Antibody variants against a Bacillales ABC-three component system protein

A lysine at the end of a helix, flanked closely by glutamates, marked the site on the target, ABC-three component system middle component 6 from Bacillales. The binder was an antibody Fv, numbered sequentially along each chain. All structures and binding outcomes here were computed, and none was measured.

Target: MILPQKHITLSESLFGFGGYILELLSEPKSIDMLWEEFSYSMEKGEYPFGHSFDNLVLVIDYLYIIDAIKIDRGRIFIK

Starting design: VH: EVKLVESGGGLVAPGGSLKLSCAASGFTFSKHTMSWVRQTPEKRLEWVAYISQDGSQIYYPDTVKGRFTISRDNAKNTLYLQMSSLKSEDTAIYYCIRLASYNDYWGQGTTLTVSS VL: DVLMTQTPLSLPVSLGDQASISCRSSQTFQLSSGSSVFEWYLQKPGQSPKLLIYRVSIRASGVPDRFSGSGSGTDFTLKISRVEAEDLGVYYCFQARRNIRTFGGGTKLEIK

Co-folded model of the target and the binder:
Amino acid sequence: MILPQKHITLSESLFGFGGYILELLSEPKSIDMLWEEFSYSMEKGEYPFGHSFDNLVLVIDYLYIIDAIKIDRGRIFIK
Amino acid sequence: EVKLVESGGGLVAPGGSLKLSCAASGFTFSKHTMSWVRQTPEKRLEWVAYISQDGSQIYYPDTVKGRFTISRDNAKNTLYLQMSSLKSEDTAIYYCIRLASYNDYWGQGTTLTVSS
Amino acid sequence: DVLMTQTPLSLPVSLGDQASISCRSSQTFQLSSGSSVFEWYLQKPGQSPKLLIYRVSIRASGVPDRFSGSGSGTDFTLKISRVEAEDLGVYYCFQARRNIRTFGGGTKLEIK
């Protein structure tokens, strides 16, 4: 018997968070710049859900593994 | 460019209801969180509602919770504010707001007057 | 709820004067990054409010350098080094925390 899974919104998911981070990377940024921009967006209400810095690190790692970004001298680039 | 046009304001008796609309153009409406802010005759600014892009996150301050309902129709590029159980202190200019990190866009406003 | 107290409520000035407006918050809104979502708006007669200062001290595009913002924690200040006629109107401080937005009561900058 398969147990029902919790339904979550896109903004609550790390998949949705990763999509938002890619939008912020229209220009290359450090992880600290991404965190400051996201934190401000979340507190202003542009992004409707809060994620931790640890979640940002997880998302960056995931995006790197799937070859969606590259990292050069502490700056993160869309591939 | 970005355009937000509010409508539906008017004169209403206490206890009455009214629905405001905000027509959006010049941007992808479904990609933006939206809000309503009101300005009282005393020039105070008060936020009254917030809605996320897909409508899954909705918030109100205690002053209007239970009386006001924000909604959106992304197919029609329109934001709504349904107001009920109106009080004289709800008299204000109501602004439709497109939220952004540092450069919110404000409409021109529509006026609600609650008077006997 | 969070309260934002602006002082003074009215600020009569002569053109060319220096002006100073204070805003005090009942709660600290510092982000974990160390930044604050604190802004100043100017509403000229017949217009909706327009952004002047964001992130406490950063001038929005097109805002003259005679405007400066400062502060931290619960206490914030807007200064105008030399008031011009185009600066007249009502000034609002503003904070956001998550999805809640709070405005100060406003300060009317007007000619003596």

That lysine, K44, began in salt bridges with heavy D104 and light E39. The light chain covered the target's helix from E36 to K44, while the heavy chain mainly faced the following loop, G45 to P48. Residues labelled heavy or light are the antibody's, and unlabelled ones are the target's. Each variant was built on the working design, the best so far, and replaced it only by coming out ahead.

With heavy A100K + light S35I, predicted affinity rose. In CDR-H3, the alanine had only grazed K44 and E46, whereas lysine lay along E46 and formed a salt bridge with it. In CDR-L1, isoleucine traded the serine's hydrogen bond to E36 for packing against E36 and Y40. Charge pairing and added nonpolar contact could each have helped, and both swaps entered the working design.

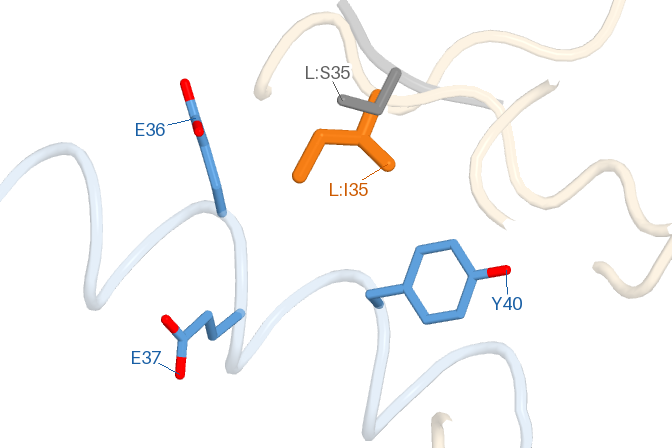
Light S35I beside target E36, E37 and Y40, with the old side chain gray, the new one orange and target residues blue. Dashes in these pictures mark polar contacts in a single prediction; the text goes by what most predictions agree on, which may be fewer bonds.

Heavy D104Y + light R55Y came out behind in the prediction. The CDR-H3 aspartate, by now only loosely touching K44, became a ring resting against it. The CDR-L2 tyrosine kept the arginine's contact with Y40 and added a backbone hydrogen bond. However, heavy K100 lost its salt bridge to E46, and this, along with removing an acid near K44, may have outweighed the new packing.

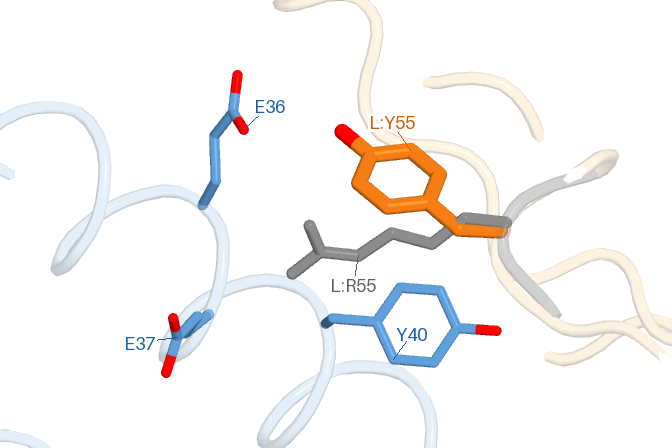
Light R55Y near target E36, E37 and Y40.

Heavy Y102T + light R55F left predicted affinity about level, so the working design stayed. Threonine in CDR-H3 gave up the tyrosine's contact with Y40, while phenylalanine at light 55 lay against both Y40 and E36. A loss and a gain may have cancelled, or neither swap mattered much.

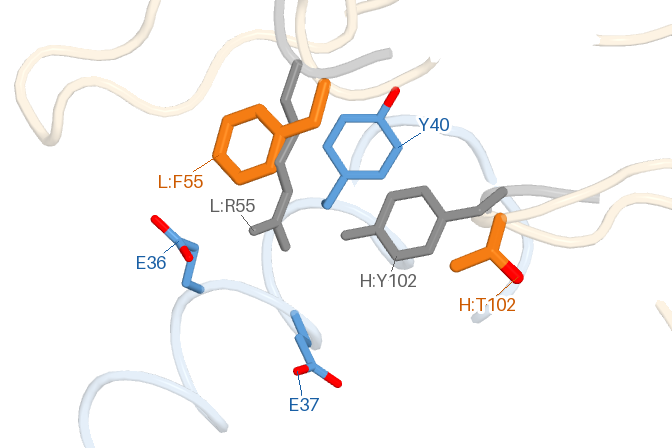
Light R55F and heavy Y102T around target E36, E37 and Y40.

Light S33L + light V37L, both in CDR-L1, was predicted to bind worse. Leucine at light 33 reached E36, which serine had only brushed. At light 37, valine had touched Y40, E43 and K44, but leucine missed K44, and light R98 lost a hydrogen bond to E43. The longer side chain perhaps fitted less well against the helix.

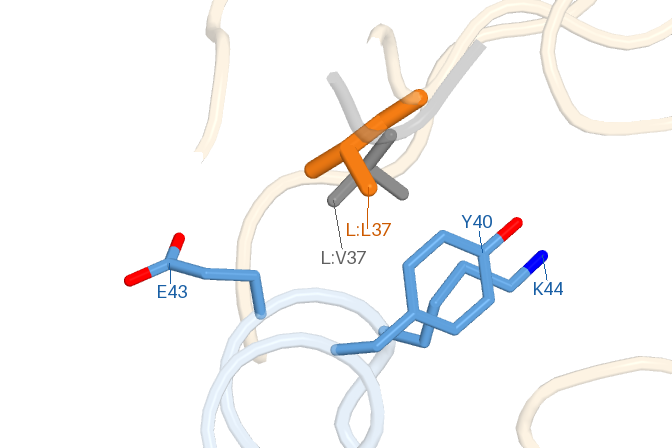
Light V37L facing target Y40, E43 and K44.

The calculation disfavored heavy Y50F + heavy K100G + light R98N. Phenylalanine in CDR-H2 still covered G45 but lacked the hydroxyl that had bonded to its backbone, and glycine at heavy 100 gave up the E46 salt bridge. Asparagine in CDR-L3 preserved the arginine's backbone hydrogen bond to E43, so the heavy-chain losses seemed the likelier cause.

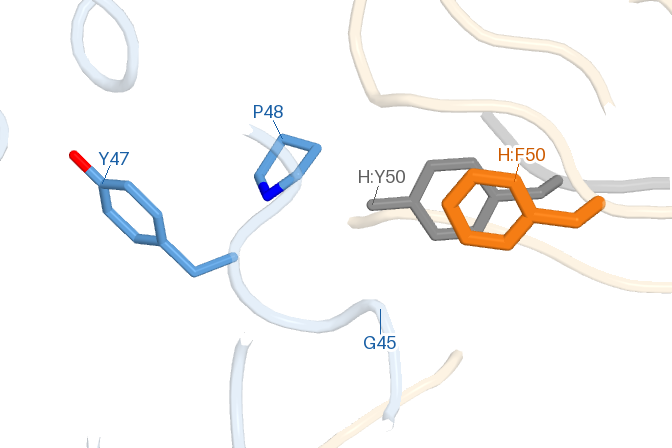
Heavy Y50F beside target G45, Y47 and P48.

Predicted affinity fell steeply with heavy Y102I + light L31H + light V37E. Heavy Y102 had touched Y40, light L31 in CDR-L1 had met S39 and E43, and light V37 had spanned Y40, E43 and K44. The variant could not be placed reliably, so its contacts were unknown. Crowding a glutamate into the valine's place near E43 was one plausible cause.

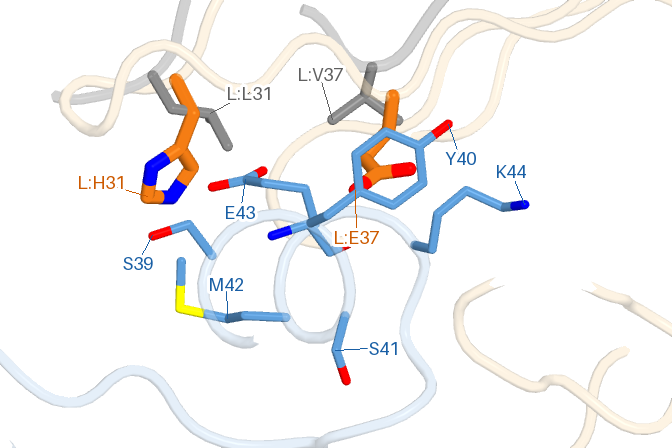
Light V37E and light L31H, with the variant laid onto the earlier design's pose, near target S39, Y40, E43 and K44.

Heavy S101Y + light N99G + light R101L was favored by the calculation. Tyrosine in CDR-H3 lost the serine's side-chain hydrogen bond to E46 but kept the backbone one, and added E37 to its packing with Y40. In CDR-L3, glycine bonded backbone to backbone with E43, where asparagine had made no lasting contact, and light R97 did likewise. Leucine at light 101, also in CDR-L3, gave up a hydrogen bond to the K44 backbone but removed a positive charge near that lysine, possibly easing repulsion. All three swaps were carried forward, their separate shares unknown.

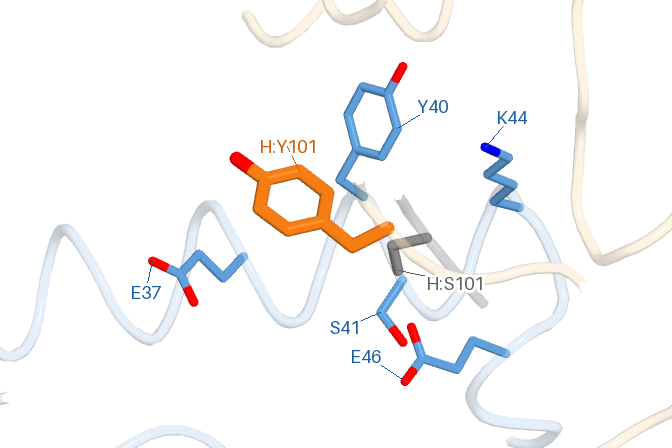
Heavy S101Y among target E37, Y40, S41, K44 and E46.

Heavy T33S + light A96I was expected to reduce affinity greatly. The CDR-H1 threonine had bonded to the G45 backbone and touched P48, and the CDR-L3 alanine had sat against K44. No trustworthy pose emerged, though isoleucine may simply have been too bulky beside the lysine.

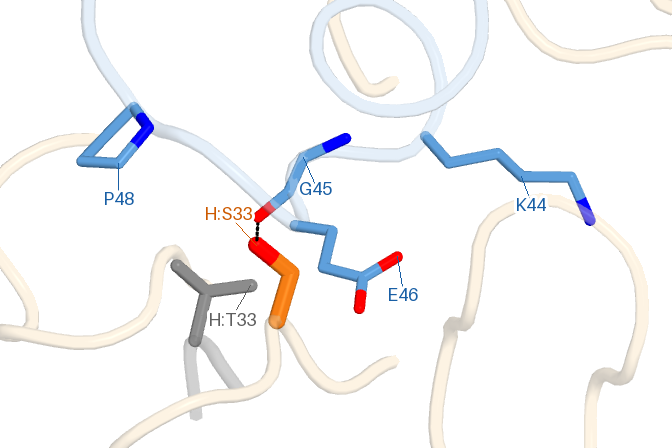
Heavy T33S near target K44, G45, E46 and P48.

For heavy T33S + heavy K100A + light I35S, predicted affinity fell. Serine at heavy 33 bonded to the G45 and E46 backbone but left P48. The two reversions removed the E46 salt bridge and exchanged packing on E36 and Y40 for a hydrogen bond to E36. This fitted the earlier gain from the opposite swaps, although the change at heavy 33 clouded the comparison.

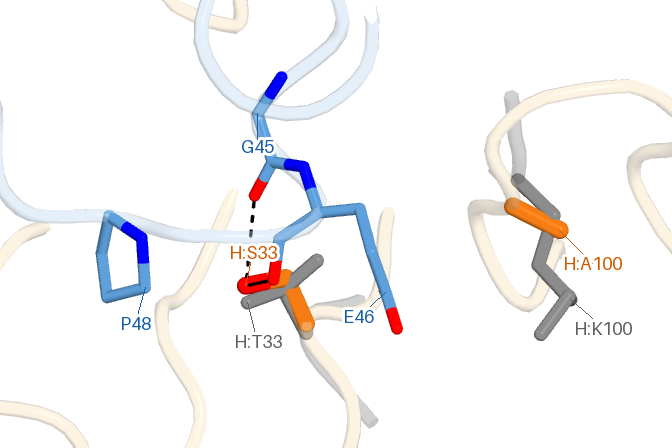
Heavy T33S and heavy K100A by target G45, E46 and P48.

Light A96P + light R98Y came out behind in the prediction. Both new CDR-L3 residues added packing against E43 and kept their predecessors' contacts, while light F94 lost touch with K44. The contacts did not clearly explain the result. Proline may have constrained the loop, or the arginine's charge may have suited this acidic surface.

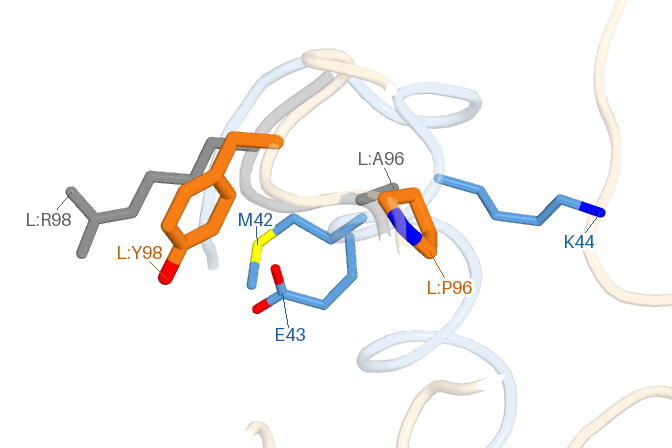
Light R98Y and light A96P along target M42, E43 and K44.

Heavy S56R + heavy Y101D + light F94Y was predicted to bind far worse. Arginine in CDR-H2 reached T9, which serine had hardly met, and tyrosine in CDR-L3 touched K44 as phenylalanine had. Aspartate at heavy 101 lost the ring's contact with E37 and brought a negative charge close to E46. That repulsion was the most evident suspect.

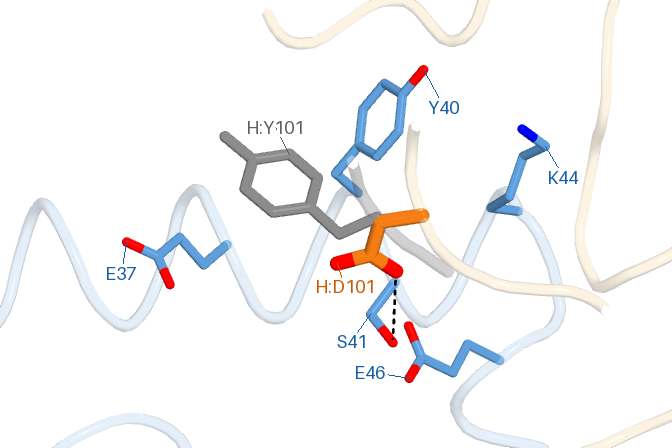
Heavy Y101D among target E37, Y40, S41, K44 and E46.

The calculation disfavored heavy T33S + light G99N. Serine at heavy 33 kept the G45 hydrogen bond but again lost P48, perhaps for lack of threonine's methyl group. Asparagine at light 99 kept the backbone bond to E43 and added one to G45, yet light R97 lost its backbone pairing with E43. Glycine may have let this loop settle more easily against the helix end.

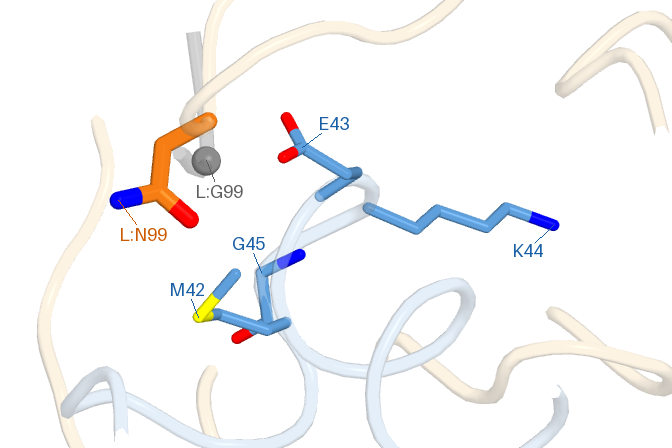
Light G99N near target M42, E43, K44 and G45.

Heavy Q53Y + heavy Y101L was expected to enhance affinity. In CDR-H2, glutamine had touched P48, and tyrosine extended that contact to F49, which heavy Q57 now also reached. Leucine at heavy 101 retained E37, Y40 and the backbone bond to E46 while adding S41. An aromatic ring plausibly suited the proline and phenylalanine, and a compact nonpolar side chain the helix face. This pair joined the working design.

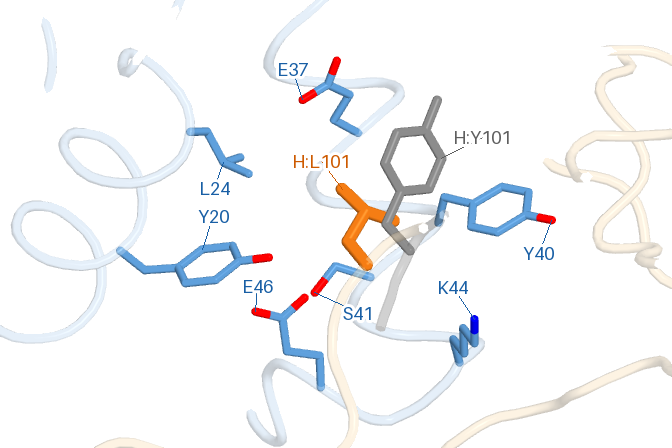
Heavy Y101L among target L24, E37, Y40, S41 and E46.

With heavy L101Y + light L31E + light A96V, predicted affinity dropped sharply. Tyrosine at heavy 101 reached further than leucine, to L24, and hydrogen-bonded to E37, but heavy Y53 and heavy Q57 came off F49. Glutamate at light 31 lost the leucine's contacts with S39 and Y40, probably a poor trade on an acidic helix. Valine at light 96 still touched K44, as alanine had.

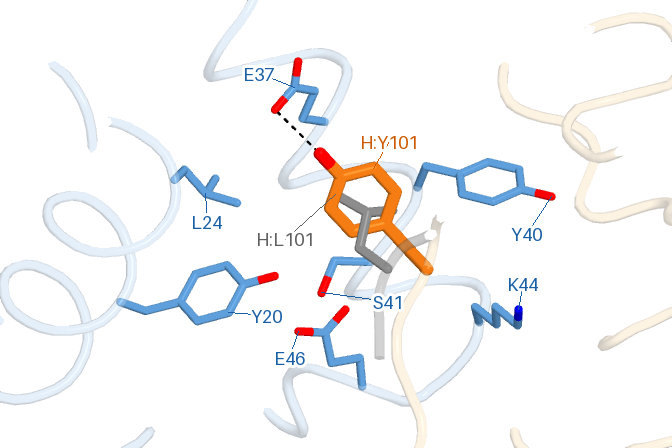
Heavy L101Y near target Y20, L24, E37, Y40 and S41.

Heavy L101Y + light L101R came out far behind in the prediction. The tyrosine again gained L24 and a hydrogen bond to E37, this time losing Y40, and the F49 contacts again vanished. Arginine, replacing a leucine that scarcely met K44, bonded to its backbone but returned a positive charge nearby. Because tyrosine at heavy 101 had served in an earlier working design, the cost more likely came from that charge or from a poor fit with heavy Y53 present.

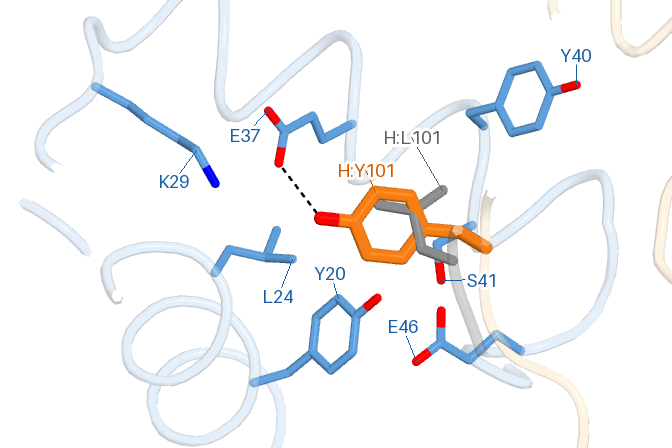
Heavy L101Y near target Y20, L24, E37, S41 and E46.

The best design overall carried heavy Q53Y + A100K + S101L and light S35I + N99G + R101L. It was predicted to bind far better than the start, with a confidently modelled interface.

Final design: VH: EVKLVESGGGLVAPGGSLKLSCAASGFTFSKHTMSWVRQTPEKRLEWVAYISYDGSQIYYPDTVKGRFTISRDNAKNTLYLQMSSLKSEDTAIYYCIRLKLYNDYWGQGTTLTVSS VL: DVLMTQTPLSLPVSLGDQASISCRSSQTFQLSSGISVFEWYLQKPGQSPKLLIYRVSIRASGVPDRFSGSGSGTDFTLKISRVEAEDLGVYYCFQARRGILTFGGGTKLEIK

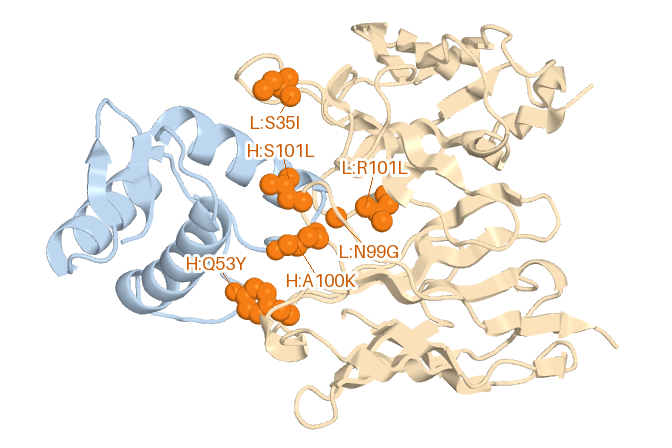
The whole final complex, with the target pale blue, the binder pale orange and side chains that differ from the start as orange spheres.

Since swaps were always tested in groups, the preferences at single positions remained inferences. Around K44, the predictions favored keeping the acidic partners heavy D104 and light E39, a small alanine at light 96, and leucine over arginine at light 101. They favored lysine at heavy 100 to pair with E46, and nonpolar cover for the helix around Y40 from heavy L101 and light L31, I35 and V37. At E43 they favored backbone hydrogen bonds from light 97 to 99, with glycine at light 99. Along the target's loop they favored heavy T33 and Y50 as hydrogen-bond partners for the backbone, and an aromatic ring at heavy 53 over P48 and F49.

The predictions went against variants with acids at heavy 101, light 31 or light 37, all facing a glutamate-rich surface, and against those with larger side chains at light 37 or light 96. Extra contacts were often not enough for a predicted gain when the E46 salt bridge, the bonds to E43 or the cover over F49 were lost.